Researcher: The target is the bacterial large ribosomal subunit protein uL29: MAKSTTHELSDSELLDGLSRHKQELLDLRFKHATGSLENTSKIASHKREVARILTELRVREIAAAEAASKETTS

The starting antibody Fv, numbered sequentially along each chain, is: VH: QVQLVQSGAEVKKPGASVKVSCKAFGYTFTSSFMHWVRQAPGQGLEWVGWIYLKNGYTNYAQKFQGRVTMTRDTSISTAYMELSRLRSDDTAVYYCARESDDYMTIDIWGQGTMVTVSS VL: DIQMTQSPSSVSASVGDRVTIACRASESIYDLLNWYQQRPGKAPQLLIYAASILHSGVPSRFSGSGSGTDFTLTINSLQPEDFATYYCQQDDGARSTFGGGTKLEIK

Predicted structure:
């Protein structure tokens, strides 16, 4: 069962996850490049998670900027 | 401003080698993958490979394995691609392209270097 | 290697038209599909990554969809600057393959 979705995580949890996925991705890509990893499915999985986290962080950044803009004009 | 500036056009004879340079500006050079992509005249894009600029690890398309060498000099923020035993069908524009650290996708391209192989 | 097949190879359209370009992978690539635009004489530029996410600064008239093996790029209300060649790319982090390209020409 899926435990959580990206939009349910805090900013801190998203940033921690981002760092972890990026590090795992680097390690796997190097293993593949040196011939010690045959299957690329885990590389693809981590790449997908990085993209999902970045998308959510971008959505929150835009929302925060829009909220701040409305506050200064009112 | 993030920018990749490549070396100038080259004309080579079959059997020779060519080395194209790509100098990076405006970002942390060593924390990224650099891709090389070529495009023959009137044709599509063809991925040649990548190099990770910090440690020099490379991954090449099978077609180029044994003929291509990618290197870098981190002291001058420059990546290189050398292609040996040139054939006429290696005539193409060769691009370097940075992979974004953020979304792990090519986002910045050099201007391209035309390599012409003719007898 | 994963093969990427684009269709059509070229399309003629008028300013204001809606155009859809297809890309098919020889095996599942999940959503790891990027789209690039290349204007004549220029280097390619990133439009869309992760199948559907617009790169910063890309106009909202561009959209991407699909997952698995079948993907589409849609341009709503074509503008003069949209006449270019479009490439899809699979990029699994280990290796990469581009589609053959789709040239979008003015009618």
């Amino acid at each position: 069962m899926a435990k959580s979705t990206t939009h349910e995580l805090s900013d801190s949890e998203l940033l921690d996850g981002l760092s972890r996925h990026k590090q795992e991705l680097l390690d796997l890509r190097f293993k593949h490049a040196t011939g010690s990893l045959e299957n690329t499915s885990k590389i693809a999985s981590h790449k997908r998670e990085v993209a999902r986290i970045l998308t959510e962080l971008r959505v929150r950044e835009i929302a925060a900027a829009e909220a701040a803009s409305k506050e200064t004009t009112s | 401003q993030v920018q990749l500036v490549q070396s100038g056009a080259e004309v080579k004879k079959p059997g020779a080698s060519v080395k194209v340079s790509c100098k990076a500006f405006g970002y942390t050079f060593t924390s990224s993958f650099m891709h090389w992509v070529r495009q023959a005249p009137g044709q599509g894009l063809e991925w040649v490979g990548w190099i990770y600029l910090k440690n020099g690890y490379t991954n090449y398309a099978q077609k180029f394995q044994g003929r291509v060498t990618m290197t870098r000099d981190t002291s001058i923020s420059t990546a290189y691609m050398e292609l040996s035993r040139l054939r006429s069908d290696d005539t193409a524009v060769y691009y370097c392209a940075r992979e974004s650290d953020d979304y792990m996708t090519i986002d910045i391209w050099g201007q391209g270097t035309m390599v012409t192989v003719s007898s | 290697d994963i093969q990427m097949t684009q269709s059509p190879s070229s399309v003629s359209a008028s300013v204001g038209d809606r155009v859809t370009i297809a890309c098919r992978a020889s095996e599942s690539i999940y959503d790891l599909l990027n789209w690039y635009q290349q204007r004549p004489g220029k280097a390619p530029q990133l439009l869309i990554y992760a199948a559907s996410i617009l790169h910063s600064g890309v106009p909202s008239r561009f959209s991407g969809s699909g997952s698995g093996t079948d993907f589409t790029l849609t341009i709503n209300s074509l503008q003069p600057e949209d006449f270019a060649t479009y490439y899809c790319q699979q990029d699994d982090g280990a290796r990469s393959t581009f589609g053959g390209g789709t040239k979008l020409e003015i009618k």

Modeller: Every structure and outcome here is computed rather than measured.

Researcher: Is binding diminished with asparagine in place of heavy Tyr57 and proline in place of light Ala94?

Modeller: Yes, predicted binding is diminished, so the starting design stays. The new residues still rest against target Phe30 and His32 respectively, and heavy Tyr103 gains contact with target Leu54. However, light Gly93 loses its backbone hydrogen bond to target Arg29. The neighbouring proline may constrain that loop, though neither swap is isolated.

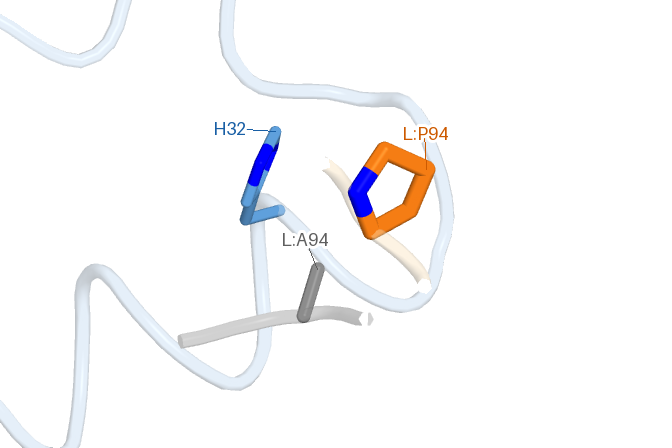
Proline (orange) in place of light Ala94 (gray) beside target His32 (blue), with the old binder laid onto the new pose. Dashes in these pictures mark polar contacts in a single prediction; the text goes by what most predictions agree on, which may be fewer bonds.

Researcher: Would aspartate in place of light Leu32 help or hurt?

Modeller: Neither, really, in the prediction, and it is not kept. Leucine lies against target Ala44 and Lys47. Aspartate adds a salt bridge to Lys47 but gives up Ala44, while heavy Met104 leaves target Lys22. Gains and losses may cancel.

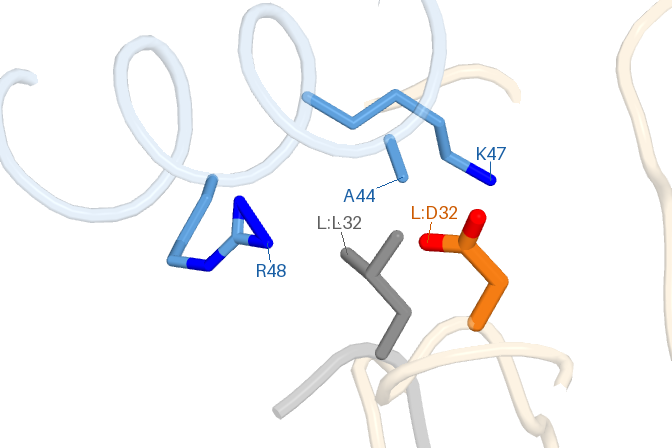
Aspartate in place of light Leu32, with target Ala44, Lys47 and Arg48.

Researcher: With asparagine in place of heavy Asp101 and aspartate in place of light Gly93, is this a stronger binder than the best design so far?

Modeller: No, it is predicted to be weaker and is dropped. Heavy 101 loses its backbone hydrogen bond to target Lys22, as does light 93 to target Arg29. A new one from light Ala94 to target His32 apparently cannot compensate.

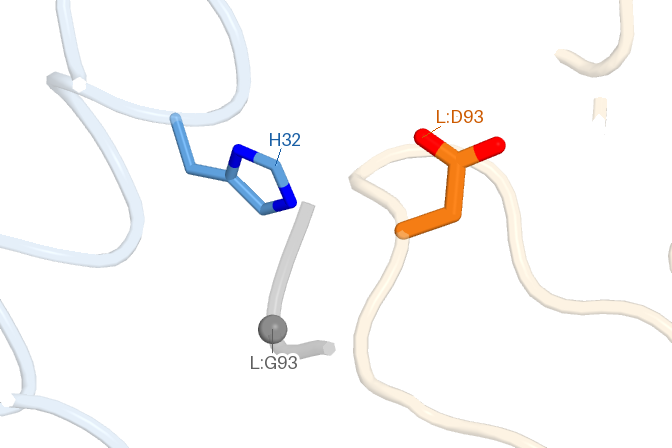
Aspartate in place of light Gly93 near target His32, with the old binder laid onto the new pose.

Researcher: Which way does affinity shift with aspartate in place of heavy Phe33 and arginine in place of heavy Asn55?

Modeller: Sharply downward in the prediction, so both are discarded. Phe33 sits against target Leu26, Arg29 and Phe30, whereas Asn55 only grazes Phe30. The variant has no reliable pose to inspect, but putting a charge on that largely hydrophobic patch is plausibly costly.

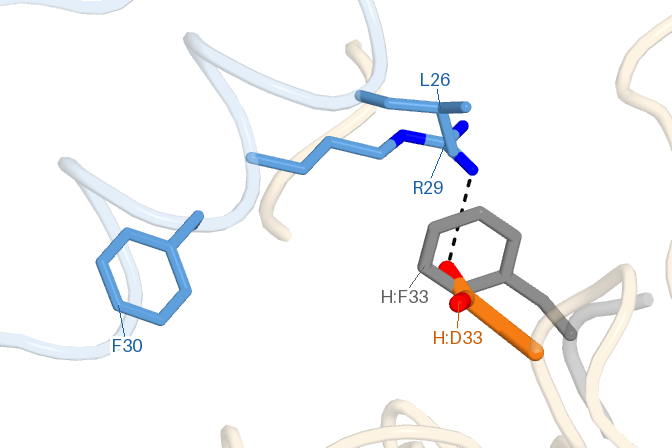
Aspartate in place of heavy Phe33, with target Leu26, Arg29 and Phe30.

Researcher: Is it true that arginine in place of heavy Tyr52 and tryptophan in place of heavy Tyr103 leave binding unaffected?

Modeller: Yes, modelled binding is essentially unaffected, and neither is kept. Arginine retains target Phe30 but loses Leu26. Tryptophan settles against target Leu54, which tyrosine hardly reaches, and light Asp92 gains packing against target Thr40, perhaps balancing the loss.

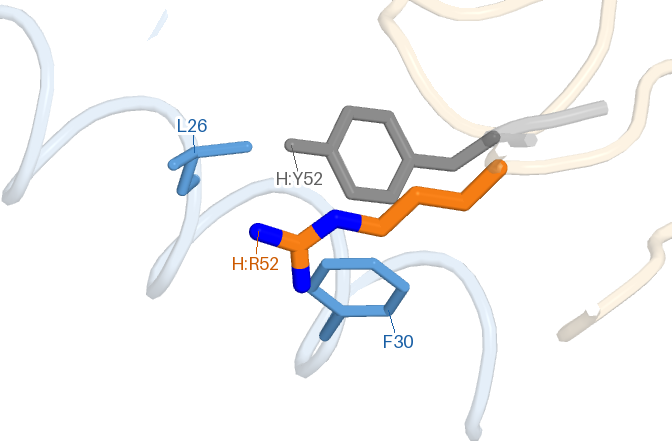
Arginine in place of heavy Tyr52, with target Leu26 and Phe30.

Researcher: Is binding diminished with arginine in place of heavy Phe33 and threonine in place of light Asp91?

Modeller: Yes, predicted binding is greatly diminished, and the design is dropped. The swaps remove both the ring lying on target Leu26, Arg29 and Phe30 and the carboxylate paired with target Lys47. No dependable pose emerges, and either loss could be responsible.

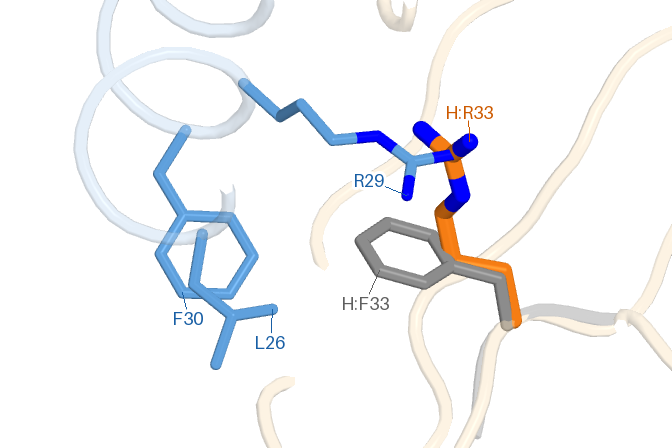
Arginine in place of heavy Phe33, laid onto the earlier pose, with target Leu26, Arg29 and Phe30.

Researcher: Would aspartate in place of light Gly93 help or hurt on its own?

Modeller: It is predicted to hurt, so glycine stays. The backbone hydrogen bond to target Arg29 disappears again, and aspartate merely brushes target His32. Glycine's flexibility may let CDR-L3 take the shape that bond needs.

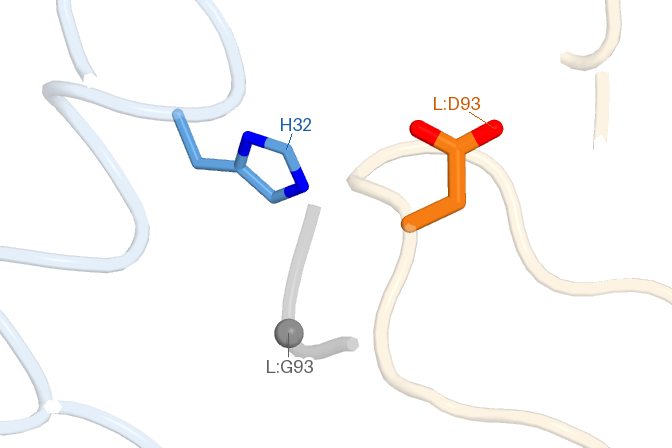
Aspartate in place of light Gly93 beside target His32, with the old binder overlaid on the new pose.

Researcher: Do proline in place of heavy Leu53 and leucine in place of heavy Met104 make a stronger binder?

Modeller: Yes, stronger by prediction, and this becomes the best design so far. Leucine in CDR-H3 keeps the backbone hydrogen bond to target Lys47 and trades target Lys22 and Leu25 for Val50. Heavy Asp102 gains a backbone hydrogen bond to target Lys22, and light Ile53 meets target Thr55. Heavy 53 has no lasting contact before or after, so any contribution is probably indirect.

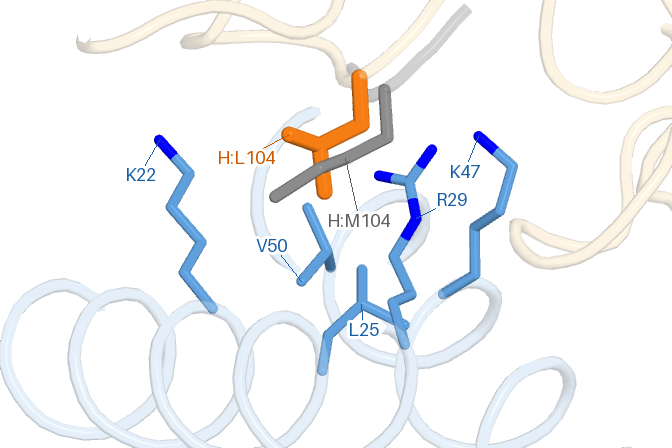
Leucine in place of heavy Met104, with target Lys22, Leu25, Lys47 and Val50.

Researcher: Which way does affinity move with threonine in place of heavy Tyr103 and methionine in place of heavy Leu104?

Modeller: Neither way; expected affinity is about unchanged, so Tyr103 and Leu104 stay. Methionine returns from target Val50 to Lys22 and Leu25, and threonine rests on target Leu54. This cautions against crediting leucine alone for the previous gain.

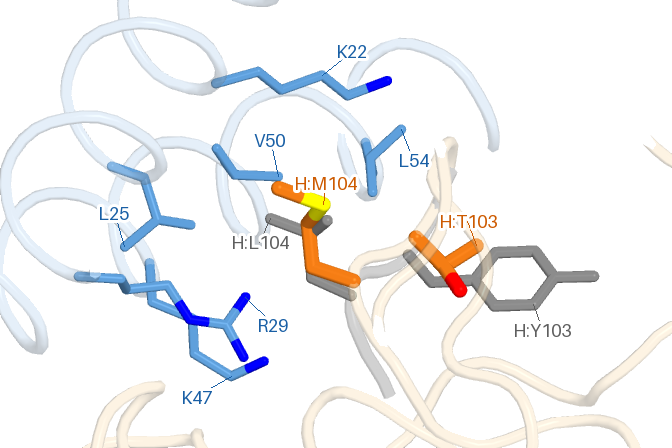
Methionine in place of heavy Leu104 and threonine in place of heavy Tyr103, with target Lys22, Leu25, Val50 and Leu54.

Researcher: Would phenylalanine in place of light Asp91 leave binding unaffected?

Modeller: No, computed binding drops steeply, and aspartate stays. Asp91 only skims target Lys47 in the current model, though it forms a salt bridge there at the start. Phenylalanine scarcely reaches target Arg29. Heavy Asn59 and Asp102 lose hydrogen bonds to target His32 and Lys22, and heavy Leu104 shifts its packing from target Val50 to Lys47. The bulky ring seems to unsettle the wider interface.

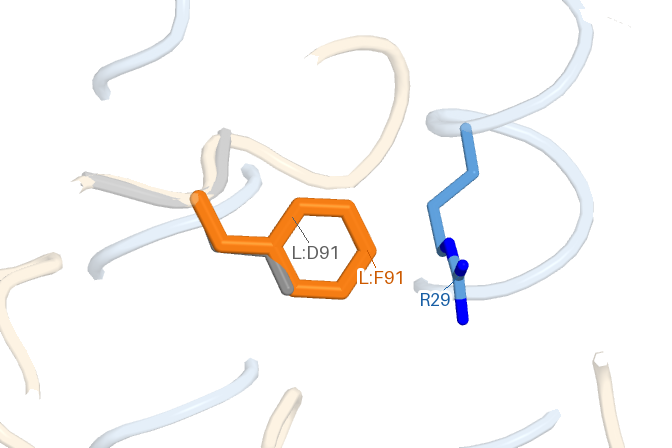
Phenylalanine in place of light Asp91 near target Arg29, with the old binder laid onto the new pose.

Researcher: Is binding diminished with serine in place of heavy Phe33?

Modeller: Yes, greatly in the prediction, so phenylalanine stays. Serine hydrogen-bonds to target Arg29 but forfeits the ring's packing on Leu26, Arg29 and Phe30. Heavy-chain contacts with target His32, Lys22 and Val50 also go, although light Asp31 gains packing on target Arg48. This lone swap suggests that the ring anchors the interface.

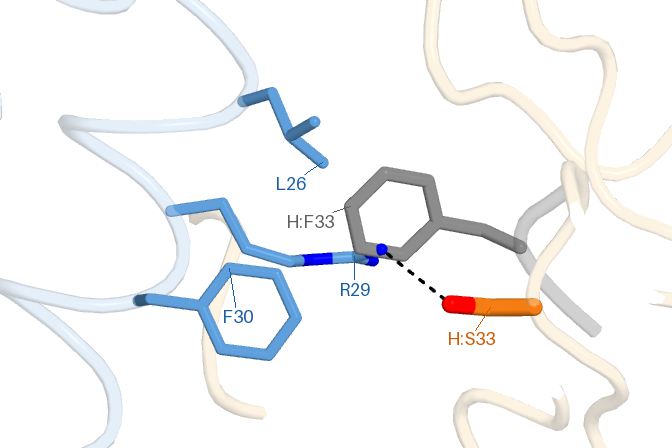
Serine in place of heavy Phe33, with target Leu26, Arg29 and Phe30.

Researcher: Would serine in place of light Arg95 help or hurt?

Modeller: It is predicted to help and is carried forward. Arginine only grazes target His32, and serine makes no consistent contact, so local contacts don't explain the gain. Elsewhere, heavy Tyr57 reaches target Ala33, and light Ile53 reaches target Leu54 and Arg58, while heavy Phe33 leaves target Phe30 and light Ala94 leaves target His32. Shedding a positive charge may suit this basic surface.

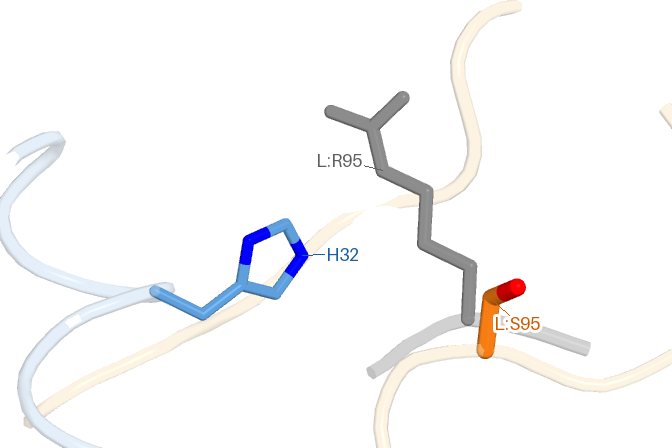
Serine in place of light Arg95, with target His32.

Researcher: With tyrosine in place of light Ala50 and asparagine in place of light Asp92, is binding stronger than in the best design so far?

Modeller: Yes, modelled binding is stronger, and both are kept. Alanine in CDR-L2 touches only target Ala51, while tyrosine spans Lys47, Ala51 and Leu54 along the helix. Light 92 rests on target Ala44 either way. The broader coverage is a plausible cause, but the swaps are not separated.

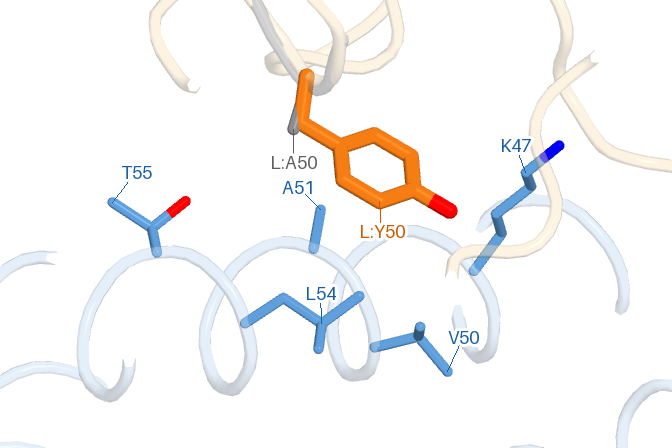
Tyrosine in place of light Ala50, with target Lys47, Ala51 and Leu54.

Researcher: In which direction does aspartate in place of light Leu54 shift affinity?

Modeller: Neither; predicted affinity is about the same, and leucine stays. Neither side chain steadily engages the target, which probably explains the indifference.

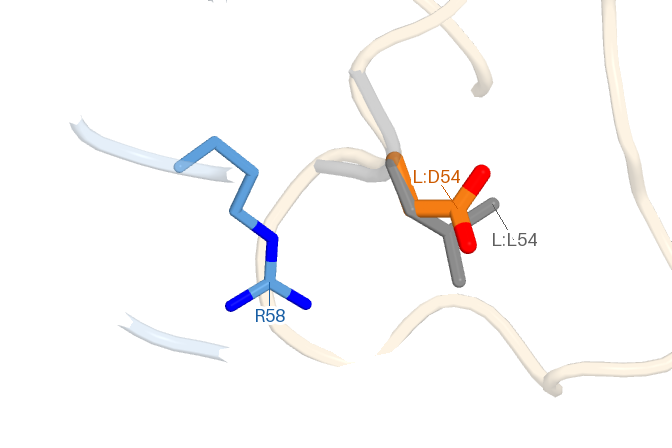
Aspartate in place of light Leu54, with target Arg58.

Researcher: Is it true that glutamate in place of heavy Trp50 and serine in place of heavy Tyr103 leave binding unaffected?

Modeller: Yes, essentially unaffected by prediction, so neither is adopted. Tryptophan's packing on target Arg29 and Ala33 gives way to a salt bridge with Arg29. Heavy Asn59 moves its hydrogen bond from target His32 to the Ala33 backbone and nestles against both, possibly compensating too. Heavy 103 remains at the fringe of target Leu54.

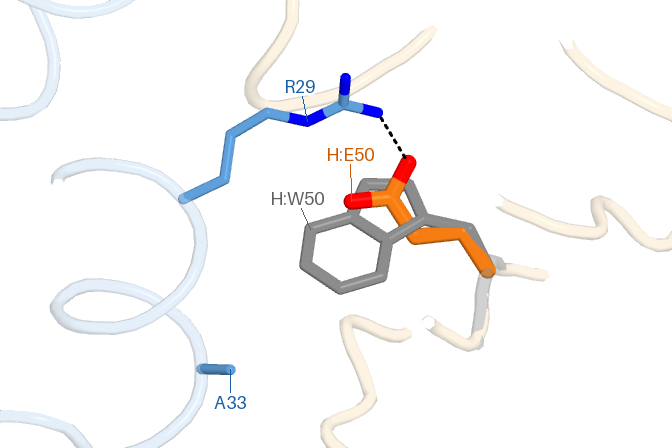
Glutamate in place of heavy Trp50, with target Arg29 and Ala33.

Researcher: Is binding diminished with tyrosine in place of heavy Phe33 and glutamate in place of light Asp31?

Modeller: No, expected binding is about level, and neither is kept. Tyrosine preserves the ring's contacts with target Leu26 and Arg29. The longer glutamate forms a salt bridge with target Arg48 and leans on Ala51, but heavy Tyr52 loses target Phe30, perhaps offsetting that.

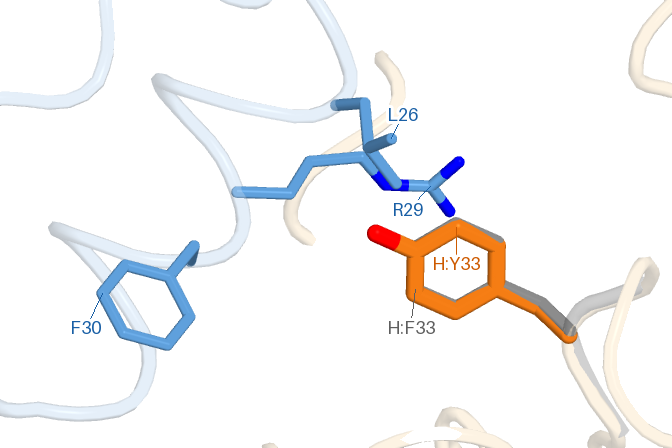
Tyrosine in place of heavy Phe33, with target Leu26, Arg29 and Phe30.

Researcher: Which design is best overall?

Modeller: The one carrying heavy Pro53 and Leu104 with light Tyr50, Asn92 and Ser95. It is predicted to bind far better than the start, with a confidently modelled interface: VH: QVQLVQSGAEVKKPGASVKVSCKAFGYTFTSSFMHWVRQAPGQGLEWVGWIYPKNGYTNYAQKFQGRVTMTRDTSISTAYMELSRLRSDDTAVYYCARESDDYLTIDIWGQGTMVTVSS VL: DIQMTQSPSSVSASVGDRVTIACRASESIYDLLNWYQQRPGKAPQLLIYYASILHSGVPSRFSGSGSGTDFTLTINSLQPEDFATYYCQQDNGASSTFGGGTKLEIK

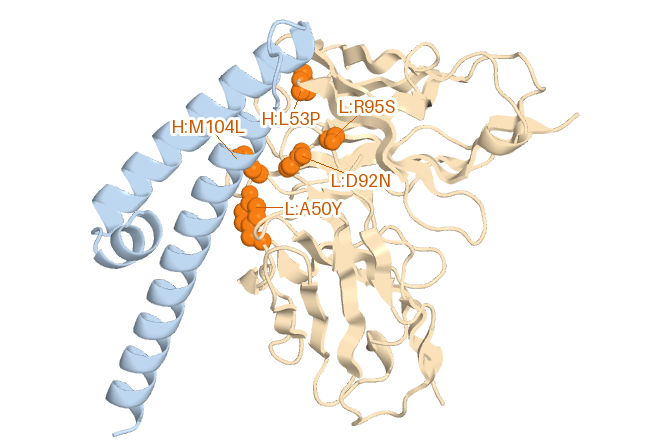
The final complex, with the target pale blue, the binder pale orange and side chains that differ from the start as orange spheres.

Researcher: What does this target want from a binder?

Modeller: The predictions favor an aromatic ring at heavy 33 against target Leu26 and Arg29, aspartate at light 91 facing target Lys47, and glycine at light 93 for the backbone bond to target Arg29. Heavy Glu99 also pairs with Arg29, though it is never varied, and heavy Tyr52 and Tyr57 cover target Phe30.

Predicted gains accompany wider packing on the target helix from Lys47 to Arg58, through heavy Leu104 and light Tyr50 and Ile53, and a small neutral residue at light 95. Designs adding salt bridges at light 31, light 32 or heavy 50 only break even. The predictions argue against small or charged residues at heavy 33, a bulky ring at light 91 and aspartate at light 93.